# Nanobody design against a cytochrome c-type biogenesis protein H domain

The target is the cytochrome c-type biogenesis protein H Ig-like domain-containing protein from Motiliproteus sp. MSK22-1.

Target sequence: MKLAHWLMLPLLMAVTLNIYADSQVEKRSISIDLVLDQSLRQYADKPWVVYVFAKPLDSKVPVASKKLTLNQVPMRVLLEEKNFLLENLTLASVDKVTVAAKVTRHGSPHKTVVGDLLAKSLPIDFTEGANQTIRLVIDKEVD

Starting nanobody, numbered sequentially along the chain: QVQLVESGGGLVQPGRSLRLSCAASGYDDPLVWMAWYRQAPGKQRELVASIAYDDDIDYADSVKGRFTISRDNGKNTVYLQMNSLKPEDTAVYYCNVDWPKYWGQGTQVTVSS

Modelled complex:
């Protein structure tokens, strides 16, 4: 009976759509090998706050973040998909992000002042893979 | 589970005062950064006032001298004293802890004749 070929076509389409849907809604992540550059090693033991953010290229609002202290570096930081109540932005909502780190003595994630330490990645494109691994070097001191 | 409970919003006439409160529970990070944001209709959410874990305070230029942020000794309640209110202060005010993560539901402040 030839009816089985017709049922197989809808099932194949459904499986294909489910695979695509799973790929489009798979949780995204960035694994970051966070390190302090040798030029800044005099600060390595400081308990200063480090903010690590993934931000869309054209936005200052991050889609993922972590907070740690400088004396925990070097460490691997995992940024995973988060829901932010403010704008409902996640790693799944944008294809390209940059990762930045800011080391602050005064505790503010927004204000950048003299003595802050900075890191910034090249752009990350999730169309090239849902799970990205990068090295992020804290290598700039704000003067 | 982190919970932020805002209170103190309302409808007031220009020149009057309001005091907003936000109690945070389930949050015990000693490196807490606490802030008030506001969002007027058709505008992006903006930082109004912040207090860092070391008590460093910052204000938006539009509220300096009129608004005062403070925090209790336990660092789990943040306040915004809003004096000399103007119609342009009309917005939903949001409590924030550990930006960009934890937000309150917002409290409406309306300044109108």
């Amino acid at each position: 009976m030839k009816l089985a070929h017709w049922l197989m076509l809808p099932l194949l389409m459904a499986v294909t759509l489910n695979i695509y849907a799973d790929s489009q809604v798979e949780k995204r992540s960035i694994s970051i090998d966070l390190v302090l550059d040798q030029s800044l090693r005099q600060y390595a033991d400081k308990p200063w706050v480090v903010y690590v953010f993934a931000k869309p290229l054209d936005s200052k609002v991050p889609v993922a973040s972590k907070k740690l202290t400088l004396n925990q570096v070097p460490m691997r930081v995992l940024l995973e998909e988060k829901n932010f109540l403010l704008e409902n932005l996640t790693l799944a909502s944008v294809d390209k992000v940059t990762v930045a780190a800011k080391v602050t003595r005064h505790g503010s994630p927004h204000k950048t002042v003299v003595g802050d330490l900075l890191a910034k990645s090249l752009p990350i494109d999730f169309t090239e893979g849902a799970n990205q691994t990068i090295r992020l070097v804290i290598d700039k001191e704000v003067d | 589970q982190v919970q932020l409970v805002e209170s103190g919003g309302g409808l007031v006439q220009p020149g009057r005062s309001l005091r907003l409160s936000c109690a945070a529970s389930g949050y015990d990070d000693p490196l807490v950064w606490m802030a008030w944001y506001r969002q007027a209709p058709g505008k992006q959410r903006e930082l109004v006032a912040s207090i860092a874990y070391d008590d460093d305070i910052d204000y938006a230029d539009s509220v300096k001298g009129r608004f005062t942020i403070s925090r209790d000794n336990g660092k789990n309640t943040v306040y915004l004293q809003m004096n000399s209110l103007k119609p342009e202060d009309t917005a939903v005010y949001y409590c924030n802890v550990d930006w960009p993560k934890y937000w309150g539901q917002g409290t409406q402040v309306t300044v109108s004749s």

All structures and effects on binding here are a prediction model's estimates, and none has been measured.

## Trial 1: D98H/W99F

With D98H/W99F, predicted binding deteriorates versus the parent, which is the starting design. Both replacements are in the binder's CDR3. In the parent, D98 forms a salt bridge with target K67, and W99 lies against target F53, P62, P109 and H110.

Histidine gives up the negative charge, and phenylalanine offers a smaller ring to a broad patch. The variant cannot be placed reliably on the target, so its new contacts are unknown. Either change could be responsible, and neither is kept.

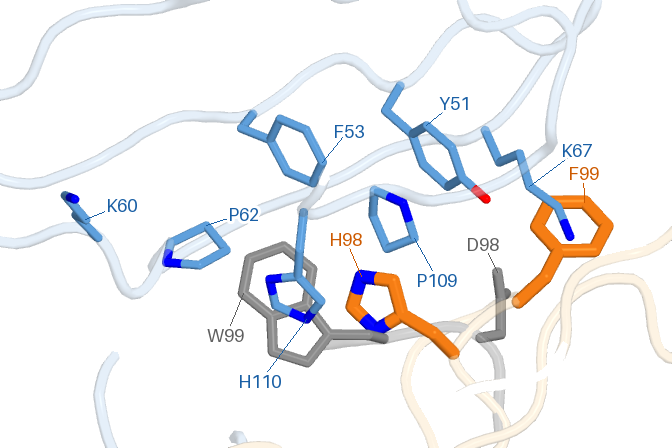
D98H/W99F overlaid on the parent's pose, with old side chains in gray, new ones in orange and target residues, including F53, P62, K67, P109 and H110, in blue. Dashes in these pictures mark polar contacts in a single prediction; the description keeps to bonds found in a majority of the models.

## Trial 2: A52G

In silico, the A52G variant's affinity declines relative to the parent. A52, in the binder's CDR2, rests against G107 in a target loop. Glycine removes the methyl group and loosens the backbone, and no dependable binding mode emerges. In this parent's pose, the small contact with G107 may help to seat CDR2. A52 stays.

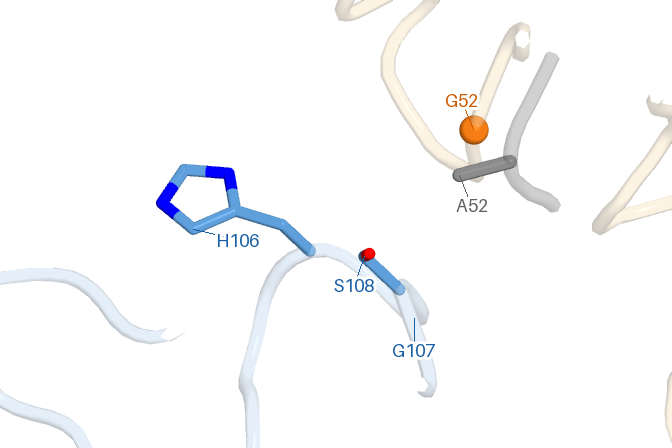
A52G shown with target H106, G107 and S108.

## Trial 3: A52P

Relative to the parent, A52P seems to disfavor complex formation in the model. Proline keeps a small nonpolar group at the CDR2 position facing target G107, but it also restricts the backbone and removes an amide hydrogen. The variant's placement is uncertain. A plausible reading is that this stretch of CDR2 cannot accept the ring and still fit against the target loop. The parent is unchanged.

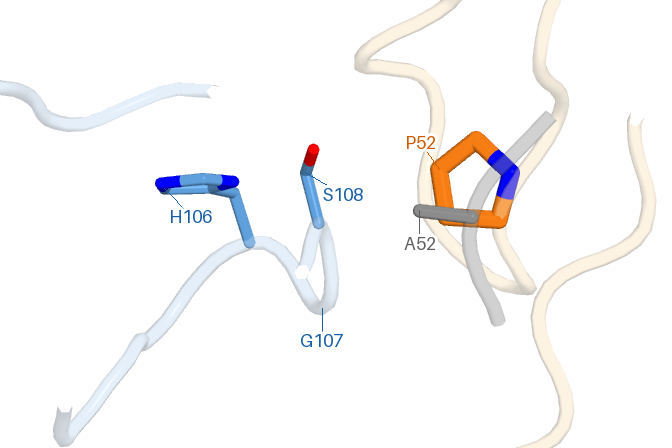
A52P overlaid on the parent's pose, beside target H106, G107 and S108.

## Trial 4: D29V/P100E

If D29V/P100E is made, the binder is expected to bind the target worse. In the parent, D29 in CDR1 makes a salt bridge with target K67, while P100 in CDR3 sits against target P62, S65 and F84.

Valine cannot pair with the lysine, and glutamate brings a charge to a largely nonpolar patch. The model finds no convincing arrangement for the complex, and the two effects cannot be separated. Both replacements are dropped.

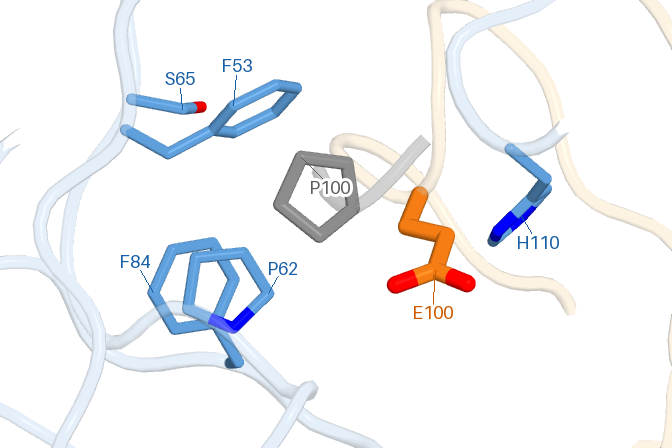
P100E overlaid on the parent's pose, near target F53, P62, S65, F84 and H110.

## Trial 5: P100R

The thing to know about P100R is that it weakens the predicted interaction. The binder's compact proline, which touches target P62, S65 and F84, becomes a long, positively charged side chain. The resulting complex is too uncertain to assign contacts. Arginine is costly to shield from water, which probably makes it a poor neighbor for the target's proline and phenylalanine rings. It is not carried forward.

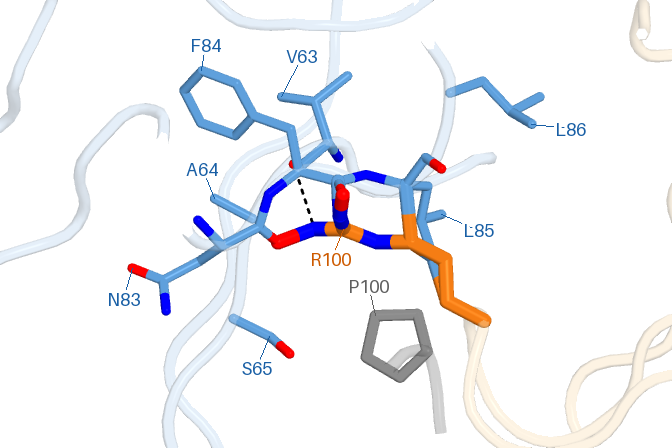
P100R shown with target V63, A64, S65, F84, L85 and L86.

## Trial 6: D54L

Modeling suggests that, upon D54L, the binder loses affinity for the target. D54, in the binder's CDR2, lies against target H106. Leucine has a similar branched shape but is nonpolar, and the variant has no well-defined position on the target.

Aspartate may suit the neighborhood of target R105 and H106, or it may help shape the CDR2 turn. The parent shows no salt bridge here, so the contacts leave the cause open. D54 is retained.

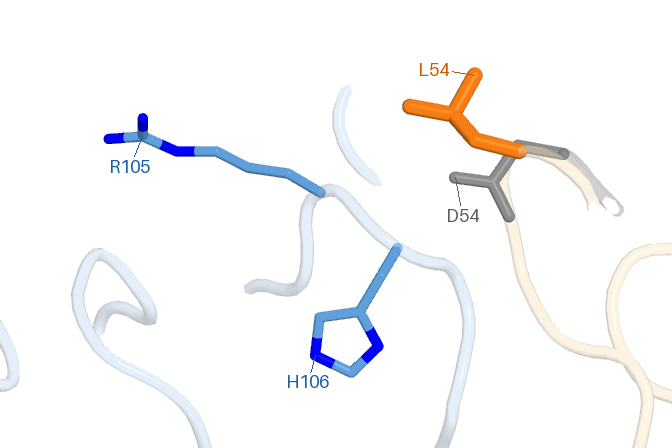
D54L overlaid on the parent's pose, next to target R105 and H106.

## Trial 7: P100D

With P100D, computed binding deteriorates versus the parent. Aspartate replaces the CDR3 proline that meets target P62, S65 and F84, and the model again cannot settle on a binding mode.

Both single replacements at binder position 100, one long and positive and one short and negative, have now cost predicted affinity. The glutamate pair of trial 4 is consistent with them. The likely inference is that charge of either sign is unwelcome here. The parent stands.

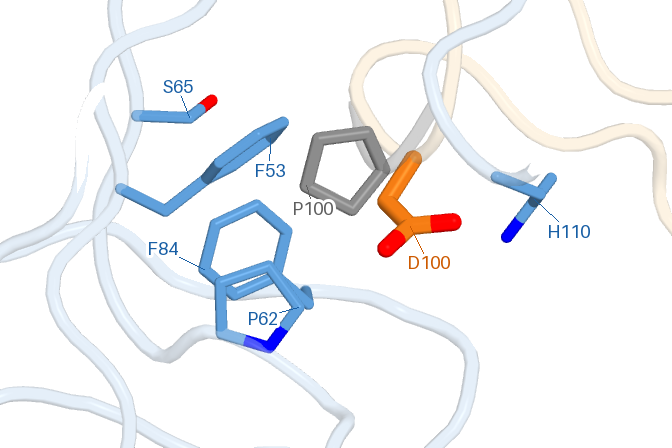
P100D overlaid on the parent's pose, near target F53, P62, S65, F84 and H110.

## Trial 8: Y53D

In silico, the Y53D variant's affinity falls below the parent's. Y53, in the binder's CDR2, covers target V49, H106 and G107 and forms a hydrogen bond to the backbone of target R105.

Aspartate is too short to span that surface, and it would put a charge near the valine. No trustworthy complex is obtained, perhaps because so much nonpolar contact area disappears. The replacement is discarded.

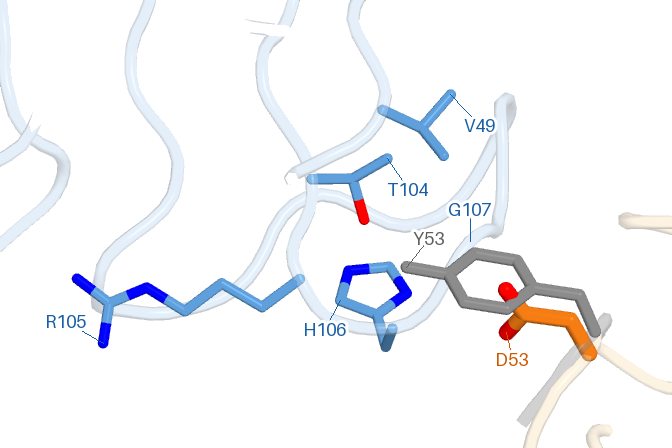
Y53D overlaid on the parent's pose, with target V49, R105, H106 and G107.

## Trial 9: Y53Q/D58Y

Relative to the parent, Y53Q/D58Y appears to disfavor the modeled complex. Both positions are in the binder's CDR2. Glutamine is longer than aspartate and neutral, but it still puts a polar group where Y53 covers target V49, H106 and G107. D58 only grazes target K111, and tyrosine trades its negative charge for a bulky ring.

The variant's orientation on the target is unresolved. The outcome fits a preference for nonpolar surface at position 53, though D58Y could equally contribute. Neither is kept.

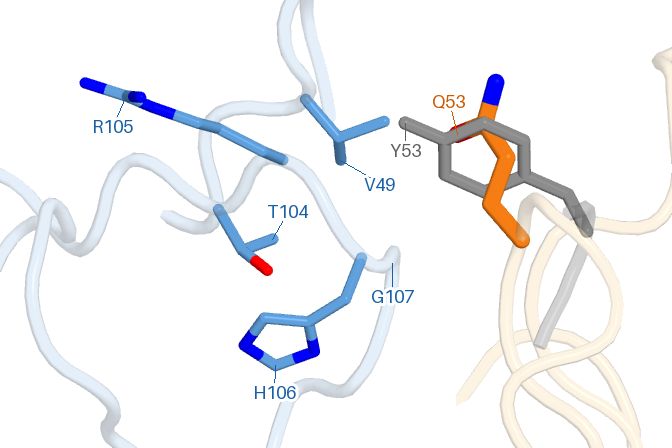
Y53Q overlaid on the parent's pose, with target V49, R105, H106 and G107.

## Trial 10: A52Y

If A52Y is made, the binder is predicted to bind the target less well. The binder's alanine sits directly against target G107, whose lack of a side chain allows a close approach. A tyrosine ring probably crowds that loop, although the variant's placement is too doubtful to show a clash. All three replacements tried for A52 fare worse in this parent, so alanine remains.

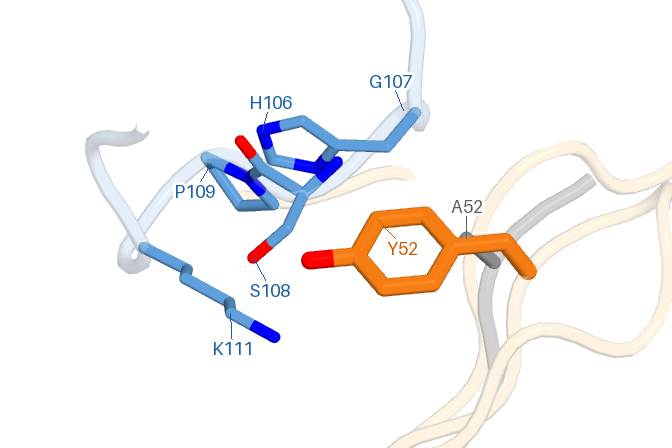
A52Y overlaid on the parent's pose, beside target H106, G107, S108, P109 and K111.

## Trial 11: W99L

The main point about W99L is that it weakens the computed interaction. The binder's CDR3 tryptophan reaches target F53 on a strand as well as P62, P109 and H110 in loops. Leucine is also hydrophobic, but it is smaller and lacks a flat aromatic face, and it yields no reliable complex.

As a single replacement, this isolates position 99 in a way that trial 1 does not. The patch seems to need the breadth of the indole ring, and W99 stays.

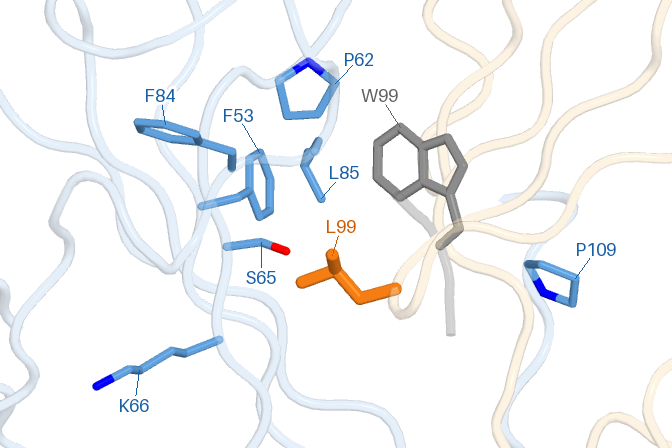
W99L shown with target F53, P62, S65, F84, L85 and P109.

## Trial 12: P100I

Modeling suggests that, upon P100I, the binder gains affinity for the target. The nanobody shifts on the target surface, and I100 makes no consistent contact where proline touched target P62, S65 and F84.

Elsewhere, binder V32 now meets target G107, and the backbone of binder W99 forms a hydrogen bond to target S65. Framework Y37 exchanges its hydrogen bond to target H110 for contact with target V61. Binder L31 loses both its contact with target V49 and its backbone hydrogen bond to target K67.

The gain therefore looks indirect. An uncharged residue without proline's backbone restriction may let CDR3 settle differently. The P100I variant becomes the parent.

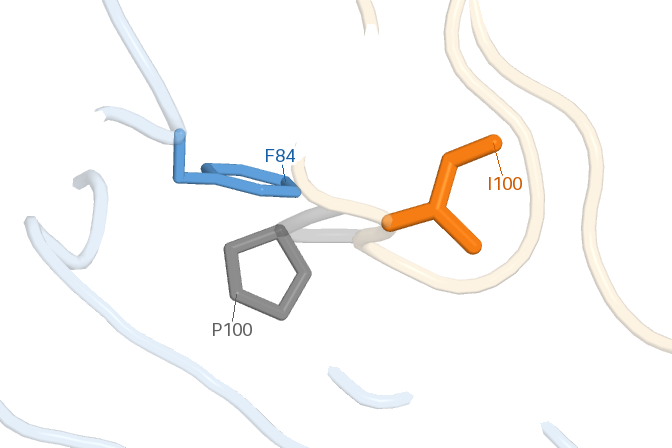
P100I near target F84, with the earlier binder overlaid on the new pose.

## Trial 13: A52G

With A52G, now made alongside I100, predicted binding improves over the parent. In the shifted pose, binder A52 only brushes target H106, and G52 lightly touches H106 and S108.

The larger changes are in CDR1, where the backbone of binder P30 gains a hydrogen bond to target K67 and binder V32 gains contact with target V49 and K67. Framework R45 loses its contact with target L86.

This is the replacement that lowers predicted affinity in trial 2. Here the methyl group no longer rests against target G107, so removing it may cost little and allow the loops to adjust. G52 joins I100 in the parent.

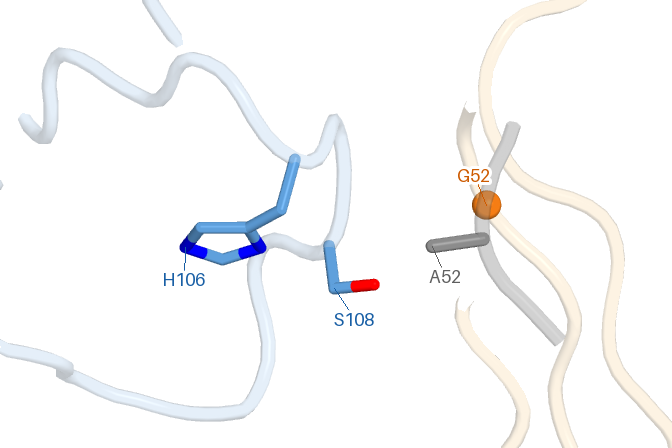
A52G shown with target H106 and S108.

## Trial 14: I100S

In silico, the I100S variant's affinity rises above the parent's. Neither CDR3 side chain does much directly: isoleucine skims target S65, and serine skims target L85.

Nearby, binder W99 gains contact with target L85, framework W103 forms a hydrogen bond to the L85 backbone, and framework R45 returns to target L86. Binder Y27 loses its hydrogen bond to target K67.

A small, neutral residue may leave room for the L85–L86 loop to approach. Since both isoleucine and serine improve on their parents, being uncharged and free of proline's ring seems to matter more here than being hydrophobic. S100 is carried forward with G52.

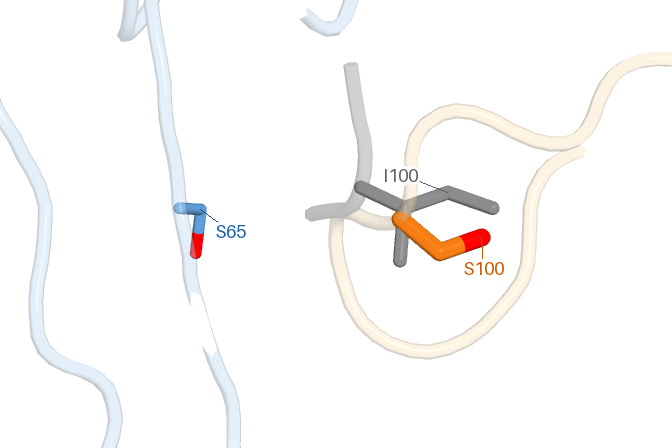
I100S shown with target S65.

## Trial 15: Y27L/Y53M

Relative to the parent, Y27L/Y53M seems to favor complex formation in the model. At binder position 27, in CDR1, neither tyrosine nor leucine holds a lasting contact with the target. In CDR2, M53 keeps the tyrosine's contacts with target H106 and G107 and its backbone-to-backbone hydrogen bond with H106, but it no longer reaches target V49.

Unlike the aspartate and glutamine tried in the starting design, methionine preserves a sizable nonpolar surface, which may be why it fits. These contacts do not explain the improvement, however, and neither replacement can be credited alone. Both enter the parent.

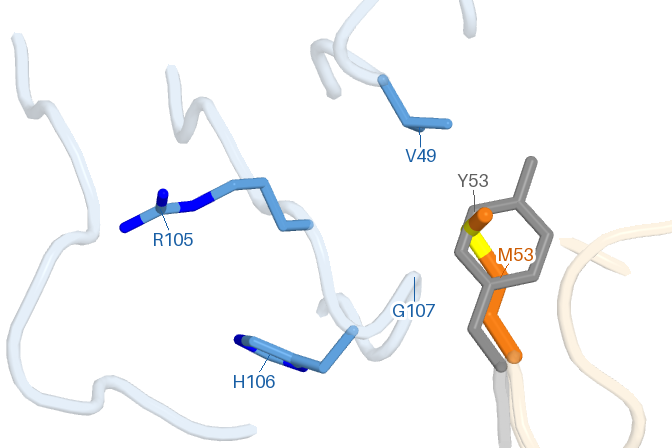
Y53M shown with target V49, R105, H106 and G107.

## Trial 16: P30Y

If P30Y is made, the binder is expected to bind the target far worse. P30, in the binder's CDR1, forms a hydrogen bond to target K67 through its backbone, and the tyrosine variant has no credible placement on the target.

Tyrosine has the same backbone carbonyl, so the loss probably reflects loop shape. Proline may hold CDR1 in the conformation that presents this carbonyl to the lysine. P30 is retained.

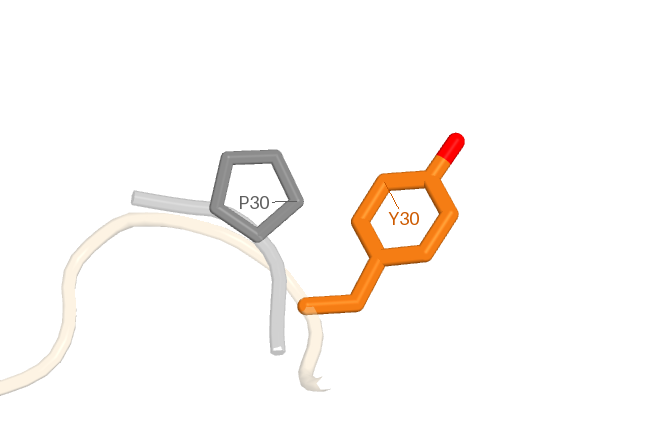
Close-up of P30Y overlaid on the parent's pose, with no target residue near enough to be drawn.

## The resulting design

The best design overall comes from trial 15 and carries Y27L/A52G/Y53M/P100S. Its predicted binding is far better than the starting design's, and its interface is modeled with confidence.

Final sequence: QVQLVESGGGLVQPGRSLRLSCAASGLDDPLVWMAWYRQAPGKQRELVASIGMDDDIDYADSVKGRFTISRDNGKNTVYLQMNSLKPEDTAVYYCNVDWSKYWGQGTQVTVSS

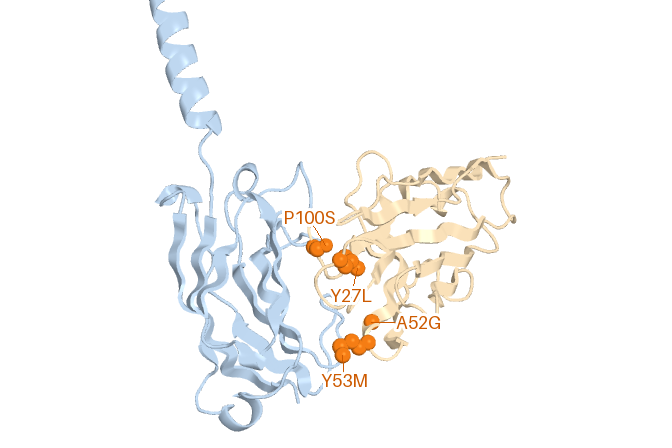
The whole final complex, with the target in pale blue, the binder in pale orange and the side chains that differ from the start as orange spheres.

## What this target wants from a binder

The predictions favor a broad aromatic side chain at binder position 99, where tryptophan spans target F53, P62, L85, P109 and H110. Around it, the framework contributes: Y37 meets target V61, L47 meets H110, R45 meets L86, and W103 lies against L85 and L86 while hydrogen bonding to the L85 backbone.

The target's H106–K111 loop takes both nonpolar cover and acidic partners. Binder W33 lies along G107 to H110 and forms a hydrogen bond to S108, while M53 covers H106 and G107. Binder D56 and D58 both form salt bridges with K111, and they hydrogen bond to S108 and H110, respectively. On the strands, target K67 is held by a salt bridge from binder D98, the backbone of P30 and the side chain of V32, which also touches target V49. Many of these roles rest on the modeled structure alone, without an isolating replacement.

The predictions also favor a small, neutral residue at binder position 100 and a small one at 52, with glycine preferred only after the pose has shifted. They argue against charge at 100, proline or a bulky ring at 52, a short charged side chain at 53, leucine in place of D54 or W99 and, most strongly, tyrosine in place of P30.